The target is a putative kinase inhibitor protein from Hyphomicrobiales.

Target sequence: MKVSADGDNASPAIDWKTGPEGTRCFVVLMEDPDAAQPKPFVHWVVYDIPGNVTGLREGLPTEPILQDPKGVKQGTNSAGRTGYFGPKPPVGDPAHSYHFQVFALDVSSLDLDPGAPRDEVLSAMKGHVLASGRLVGTFERPSVK

Starting minibinder: GRFRLILEIELNPEGRSEEEVKRIGREFAEFFTEMLKEYERLDEVEIRLPEYGSEYFSARSLEEYRRGVEEAVDRLLSR

Structure prediction before any mutation:
């Protein structure tokens, strides 16, 4: 997985192998729960990714429903639009965590309209998740004597 | 500084045998290791399987990361 942080607002390319046996679709969620707000800042919600799809190309359109891969839906991010909204961490910052989550589901679709908000997508997944994974990266400065 | 990575894999055991859950866990761990195409020095990697615990290692290469994940998952699932 490659994540772009240069601020050109292009989604990263993500490649994977076939998910666990029984996977019918995937959901991808990218968010920053350490943002200075009561809710996580949602950078990207992608759902109804077919189980036989092995990746998402760099720079996907921000449209609520994609033509390639066909039928993939994108939810509404915290900027109020569909699709990817790239992180722009402050220069000279305190530590930030960056959460990238993938959910493998045993249904072929969440049967939601395109542009669904994060909470609606998560609610629709309940009972259908075979496995989920979360990558969290942090940088921690040592104490200075 | 220190670079830390957490890989947390949550498995759903309902309606599945213990062997099936473990197989899914290993497959999903491999899935995530294949997603990481570029590496950086990782001062601490935590592999977290919530019902099984955590294992920790460091990695200086993509090969060390991939091997570390596999070994950690095997250790966690053997308990």
């Amino acid at each position: 997985m490659k994540v772009s942080a240069d601020g050109d607002n292009a989604s990263p390319a993500i490649d994977w192998k076939t998910g666990p046996e029984g996977t019918r679709c995937f959901v991808v969620l990218m968010e920053d729960p350490d943002a200075a707000q009561p809710k996580p800042f949602v950078h990207w919600v992608v759902y109804d990714i077919p189980g036989n799809v092995t990746g998402l190309r760099e720079g996907l359109p921000t449209e609520p429903i994609l033509q390639d891969p066909k039928g993939v839906k994108q939810g509404t991010n915290s900027a109020g639009r569909t699709g990817y909204f790239g992180p722009k961490p402050p220069v000279g910052d305190p530590a930030h965590s960056y959460h990238f989550q993938v959910f493998a589901l045993d249904v072929s679709s969440l049967d939601l309209d395109p542009g669904a908000p994060r909470d609606e997508v998560l609610s629709a997944m309940k009972g259908h998740v075979l496995a989920s994974g979360r990558l969290v990266g942090t940088f921690e400065r040592p104490s200075v004597k | 500084g220190r670079f830390r990575l957490i890989l947390e894999i949550e498995l759903n055991p309902e309606g599945r045998s213990e062997e099936e859950v473990k197989r899914i866990g290993r497959e999903f761990a491999e899935f995530f290791t294949e997603m990481l195409k570029e590496y950086e020095r990782l001062d601490e990697v935590e592999i977290r399987l919530p019902e099984y615990g955590s294992e920790y290692f460091s990695a200086r290469s993509l090969e060390e990361y991939r091997r570390g994940v596999e070994e950690a998952v095997d250790r966690l699932l053997s308990r």

All structures here are computed, and each verdict on whether a change strengthens or weakens binding is a prediction, not a measurement.

## Positions 5, 24 and 27

The starting binder is the first template, the best design so far, on which changes are made. This variant changes L to I at position 5, I to L at 24 and E to N at 27. Binder L5, in the first strand, rests on target L135. In the first helix, I24 and E27 lie against target P20, and E27 hydrogen-bonds to the backbone of target E21.

The variant should bind far less avidly than the template. It has no reliable modelled pose, so the loss cannot be traced to any one change.

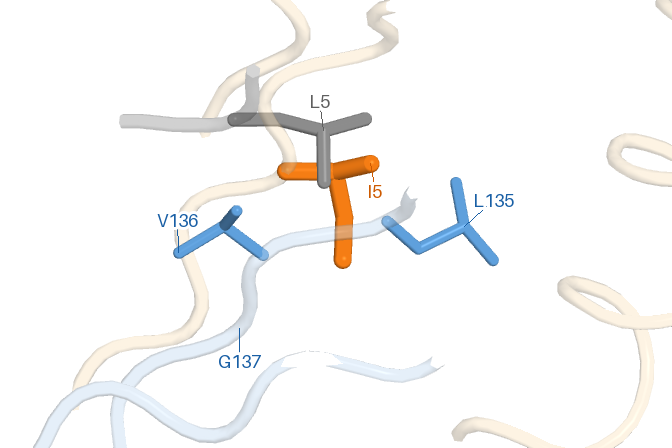
L to I at position 5 near target L135, V136 and G137, with the old side chain gray, the new one orange and target residues blue. Here and below, any dashes link polar atoms that lie close in one sampled model; the discussion ignores those that don't recur across predictions.

## Positions 12, 28 and 35

The changes are N to D at position 12, F to Q at 28 and M to D at 35. Binder N12 hydrogen-bonds to the backbone of target V129 and L130. On the helix, F28 covers target P20, V102, A104 and A131 to G133, while M35 meets target M1, I14, W16, F100 and V102.

This variant is predicted to bind much less tightly, and no dependable pose emerges. Polar groups at 28 and 35 plausibly suit such a nonpolar surface poorly.

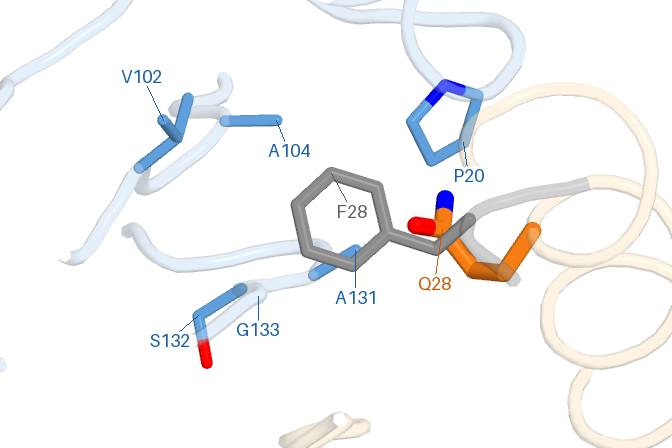
F to Q at position 28, with target P20, V102, A104 and A131 to G133.

## Positions 8, 31 and 34

Here E becomes R at position 8, F becomes Y at 31 and E becomes K at 34. Binder E8 pairs with target R134 through both backbone and salt bridge. F31 sits among target W16, K17, G19, F26 and V102, and E34 lies against target K17.

Affinity will probably fall sharply. The complex is too uncertain to read, but putting positive charges beside target R134 and K17 may cause repulsion.

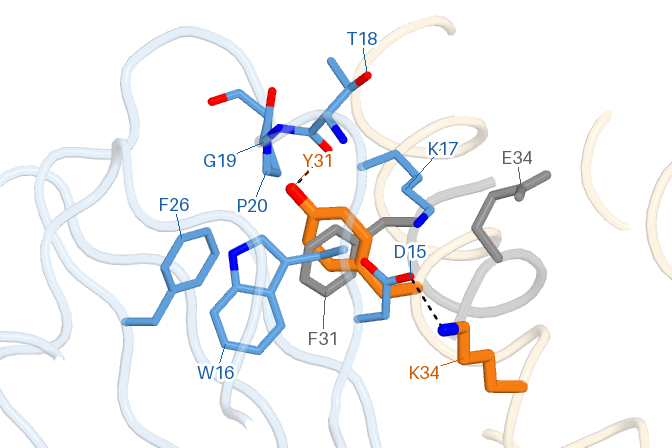
F to Y at position 31 and E to K at 34, with target D15 to P20 and F26.

## Positions 28 and 31

This variant changes F to A at position 28 and F to E at 31. The two rings cover neighbouring patches of the target, around P20 and W16, and both reach its V102.

The binder's predicted grip is loosened. A28 only grazes target P20 and A131. E31 makes a backbone hydrogen bond with target K17 and touches G19, but leaves target W16, F26 and V102. Lost nonpolar packing is the likely cost.

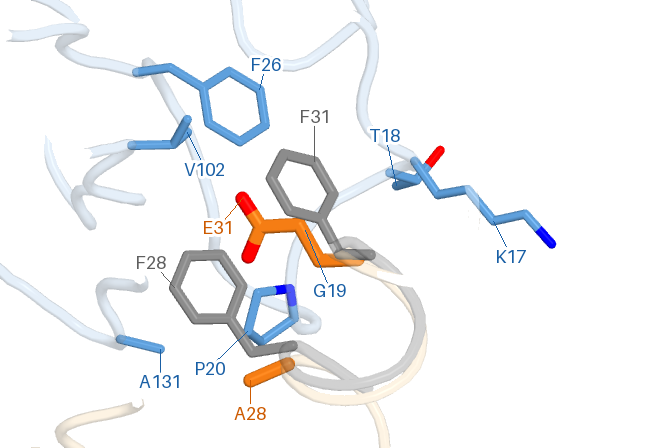
F to E at position 31 and F to A at 28, with target K17 to P20, F26, V102 and A131.

## Positions 28 and 35

The changes are F to M at position 28 and M to L at 35. Binder F28 spans the target from P20 to G133, and M35 lies in the patch around target I14, W16 and F100.

The pair is predicted to enhance affinity, and this variant becomes the template. M28 contacts target P20, A131 and S132, and L35 contacts target W16 and F100. Both touch less than their predecessors, so the contacts do not explain the gain, though these nonpolar side chains may fit more comfortably.

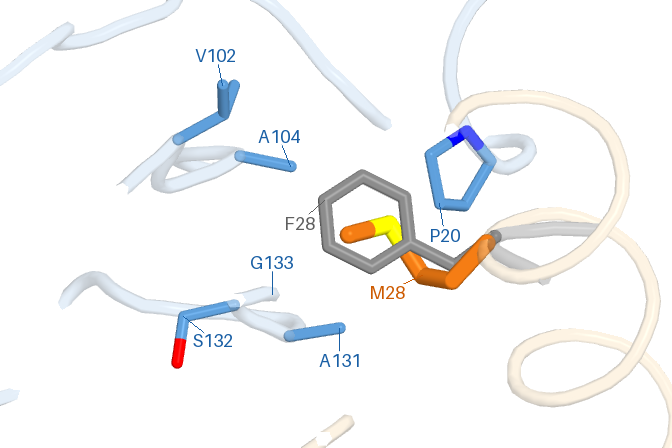
F to M at position 28, with target P20, V102, A104 and A131 to G133.

## Positions 7, 10 and 27

Here L becomes M at position 7, E becomes D at 10 and E becomes R at 27. Binder L7 rests on target L135, E10 pairs with the backbone of target S132, and E27 meets target P20 and the backbone of E21.

The model expects greatly diminished binding. It cannot place the binder with confidence, leaving the cause open.

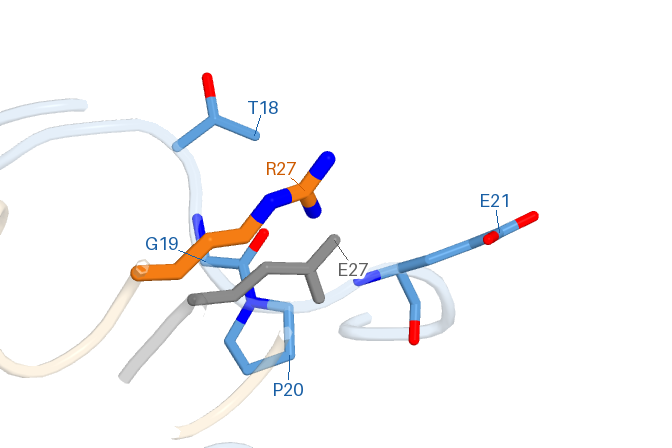
E to R at position 27, overlaid on the template's pose, with target T18 to E21.

## Positions 24 and 31

This variant changes I to M at position 24 and F to D at 31. Binder I24 touches target P20, and F31 nestles against target W16, G19, F26 and V102.

It should bind much less avidly than the template. M24 still meets target P20. D31 touches target W16 and K17 and hydrogen-bonds to the K17 backbone, but no longer reaches target F26 or V102. Binder E27 also loses its contacts. A short, charged side chain probably cannot replace the ring.

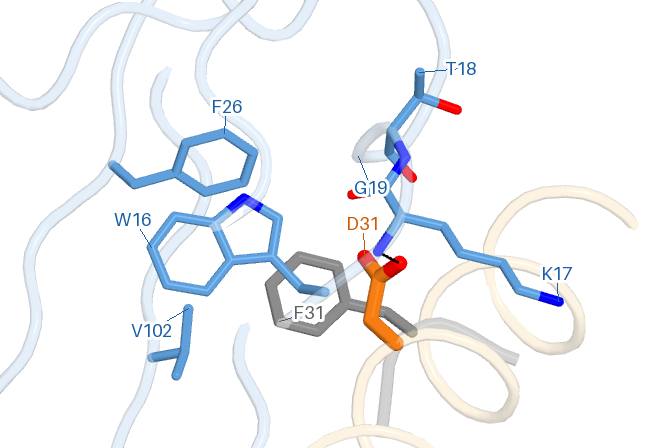
F to D at position 31, with target W16 to G19, F26 and V102.

## Positions 5, 28 and 31

The changes are L to M at position 5, M to I at 28 and F to Y at 31. Binder L5 contacts target L135, M28 contacts target P20, A131 and S132, and F31 occupies the site beside target W16 and F26.

Predicted binding is far weaker. M5 keeps target L135, I28 loses target S132, and Y31 trades target G19 for K17. These modest shifts hardly explain the drop, though branching at 28 or the added hydroxyl at 31 may fit badly.

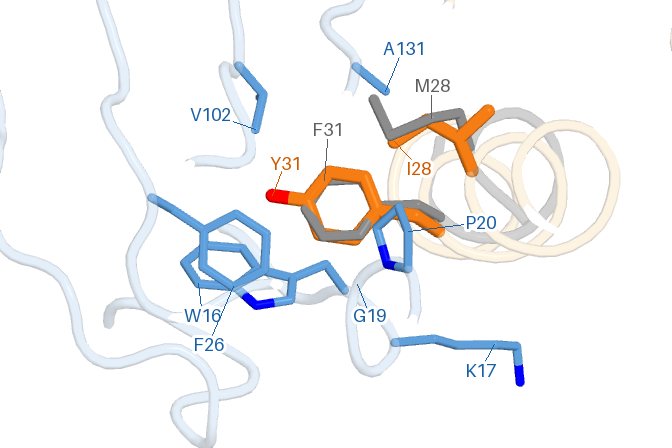
F to Y at position 31 and M to I at 28, with target W16, K17, G19, P20, F26, V102 and A131.

## Positions 2 and 37

Here R becomes H at position 2 and K becomes F at 37. In this template, binder R2 only brushes target T138 to E140, and K37 lies against target D15.

Affinity will probably decrease steeply. No trustworthy pose is found. Both changes remove positive charge near acidic target residues, which may contribute.

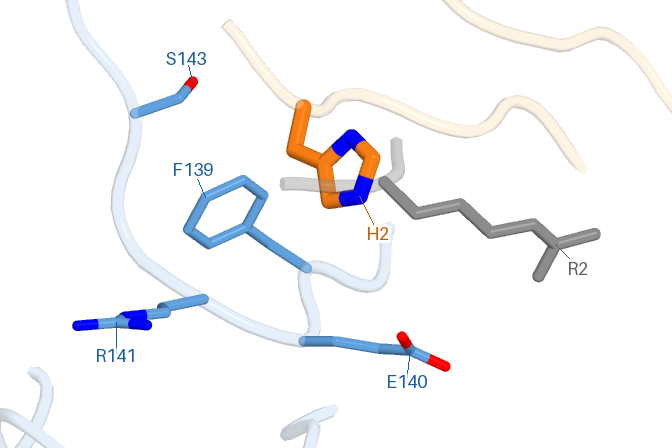
R to H at position 2, overlaid on the template's pose, with target F139, E140, R141 and S143.

## Positions 7, 16 and 34

This variant changes L to Q at position 7, R to V at 16 and E to Q at 34. Binder L7 sits on target L135, the loop residue R16 skims target D106 and L130, and E34 meets target W16 and K17.

The modelled grip is greatly loosened, and the binder's placement is uncertain. Losing a nonpolar partner for target L135, or the charges near target D106 and K17, could each matter.

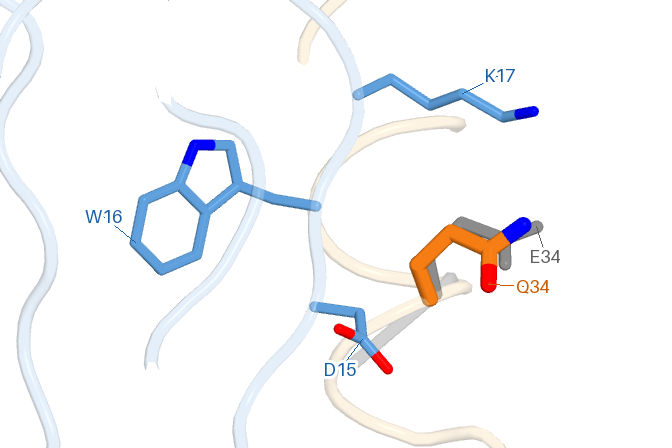
E to Q at position 34, with target D15, W16 and K17.

## Positions 9, 28 and 67

The changes are I to A at position 9, M to V at 28 and R to E at 67. Binder I9 grazes target S132 and G133, and M28 contacts target P20, A131 and S132. R67, in the second helix, has no lasting target contact.

The set is predicted to reduce affinity strongly and yields no credible pose. Smaller side chains at 9 and 28 may leave a gap over the target's strand.

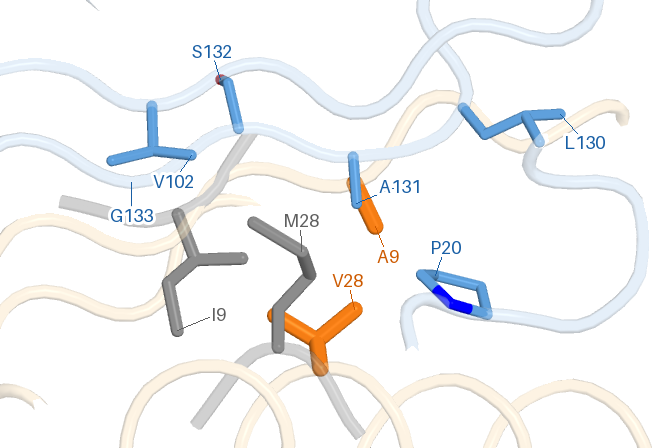
M to V at position 28 and I to A at 9, with target P20, V102 and L130 to G133.

## Positions 9 and 16

Here I becomes L at position 9 and R becomes E at 16. Both make only light contact, I9 with target S132 and G133, and R16 with target D106 and L130.

The model expects much poorer binding. L9 grazes the same residues, while E16 has no stable contact. Reversing the charge near target D106 is a possible cause, but the small contact changes say little.

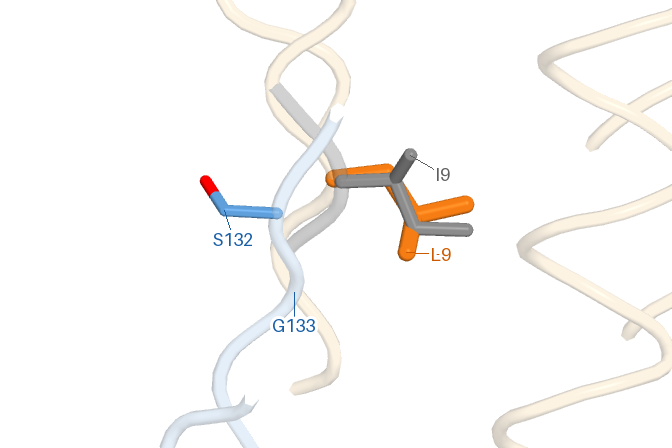
I to L at position 9, with target S132 and G133.

## Positions 6, 38 and 65

This variant changes I to T at position 6, E to L at 38 and Y to Q at 65. Binder I6 pairs with the backbone of target V136. E38, late in the first helix, has no steady contact in this template, and Y65 just reaches target L135.

It should bind far more avidly, and it becomes the template. T6 keeps the backbone pairing, and Q65 makes no lasting contact. L38 packs against target M1 and F100 and forms backbone hydrogen bonds with target M1 and K2. Extending the helix's nonpolar face is a plausible reason, although the changes are not tested separately.

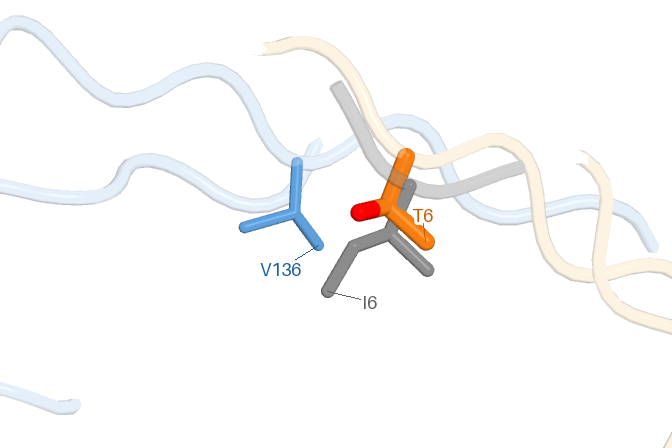
I to T at position 6, with target V136.

## Positions 56 and 70

The changes are Y to T at position 56, in the third strand, and E to R at 70, in the second helix. Neither original residue consistently touches the target.

This variant is predicted to bind more tightly and takes over as the template. T56 stays off the interface, and R70 comes near the like charge of target K17. These contacts do not account for the improvement, which might arise within the binder's own fold.

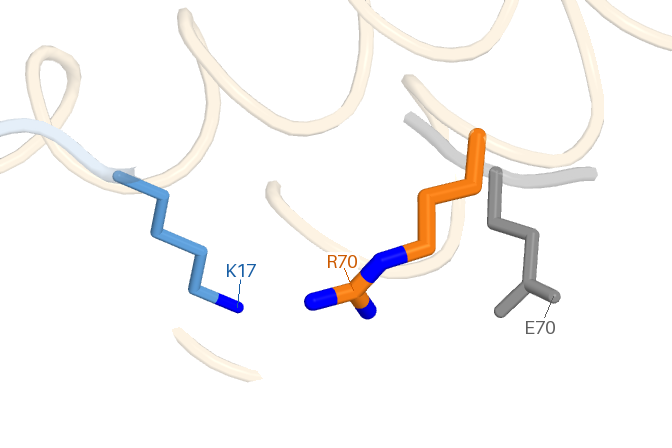
E to R at position 70, with target K17.

## Positions 2, 3 and 38

Here R becomes E at position 2, F becomes E at 3 and L becomes D at 38. Binder R2 pairs with the backbone of target E140, F3 lies over target G137 and T138, and L38 rests on target F100.

Affinity will probably drop a long way. E2 loses its pairing, E3 forms a salt bridge with target K2, and D38 touches target M1 instead of F100. Binder R4 also loses its backbone bond to target T138. The strand end seems to peel away, and the new salt bridge apparently cannot compensate.

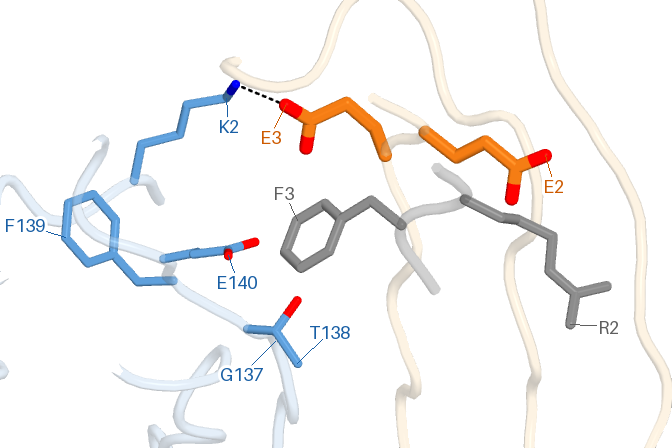
F to E at position 3 and R to E at 2, with target K2 and G137 to E140.

## Positions 5 and 35

This variant changes L to E at both positions 5 and 35. Binder L5 contacts target L135 and V136, and L35 contacts target I14 and F100.

The predicted grip is much weakened. E5 retains only target L135, and E35 shifts to target W16. Burying carboxylates against nonpolar residues is the likely penalty.

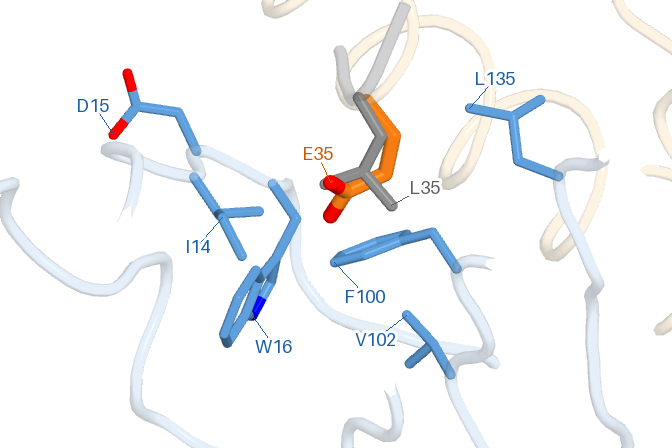
L to E at position 35, with target I14 to W16, F100, V102 and L135.

## Positions 4, 7 and 34

The changes are R to I at position 4, L to Q at 7 and E to R at 34. Binder R4 pairs with the backbone of target T138, and L7 rests on target L135. E34 touches target W16 and forms a salt bridge with K17.

The combination is expected to be strongly affinity-reducing. I4 keeps the pairing and touches target E140, and Q7 still meets target L135. R34 bridges to target D15 instead, and binder E30 also loses its bridge to target K17. Leaving that lysine unpaired may be costly, as may a polar group at 7.

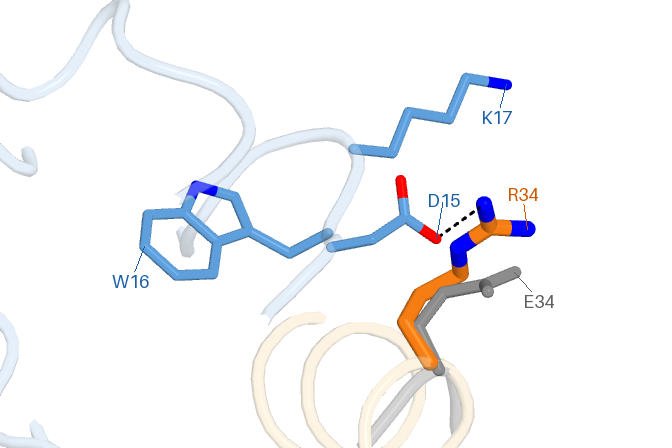
E to R at position 34, with target D15, W16 and K17.

## Positions 1, 27 and 28

Here G becomes S at position 1, E becomes F at 27 and M becomes V at 28. Binder G1 brushes target F139 to P142. E27 and M28 both touch target P20, with E27 also bonding to the target's E21 backbone and M28 reaching its A131 and S132.

The model expects severely diminished binding and gives no convincing pose. Phenylalanine cannot make the side-chain hydrogen bond, and valine may be too short, but either explanation is tentative.

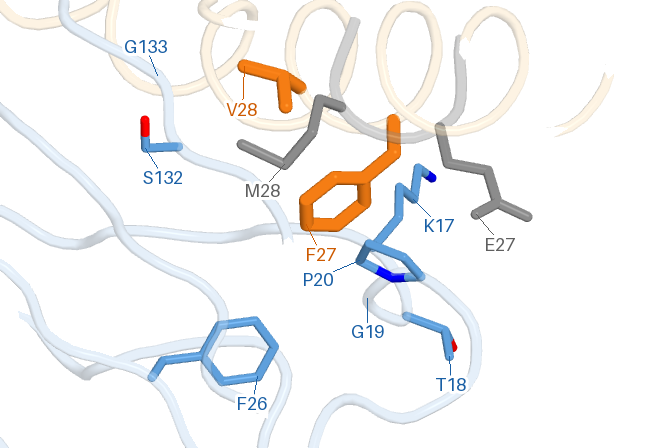
E to F at position 27 and M to V at 28, with target K17 to P20, F26, S132 and G133.

## What the target wants

The best design is the template reached with the changes at 56 and 70. It carries T6, M28, L35, L38, T56, Q65 and R70, has a confidently modelled interface, and is predicted to bind far better than the starting binder.

Final sequence: GRFRLTLEIELNPEGRSEEEVKRIGREMAEFFTELLKLYERLDEVEIRLPEYGSETFSARSLEEQRRGVREAVDRLLSR

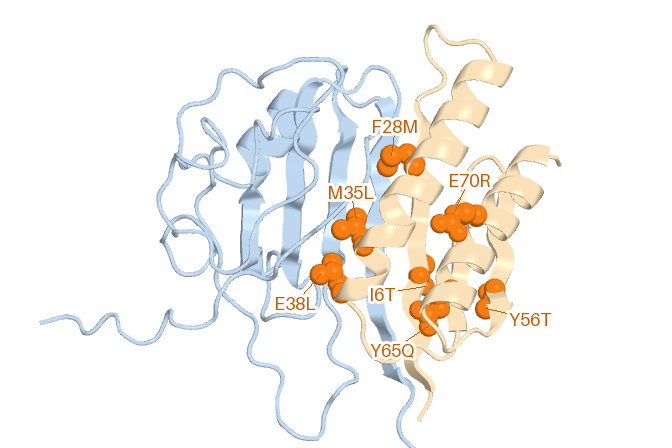
The final complex, with the target pale blue, the binder pale orange and side chains that differ from the start as orange spheres.

The predictions favor a binder strand whose even positions from 2 to 12 pair with the target's backbone from E140 to L130. Between these, they favor F3 over target G137 and T138, and leucines at 5 and 7 against target L135.

They also favor a nonpolar face on the first helix: I24 and M28 at target P20, F31 against target W16, F26 and V102, F32 over target V102 and L135, and leucines at 35 and 38 on target F100. Around it, the best design matches charges, pairing binder E8 with target R134, R16 with target D106, R23 with target E21, and E30 and E34 with target K17.

The predictions argue against polar or charged side chains in the nonpolar patches, short or beta-branched residues at 28, and replacing F31, E27 or E34. Even conservative swaps appear in variants with large predicted losses. Since every variant combines changes, these preferences are inferences from the overall pattern.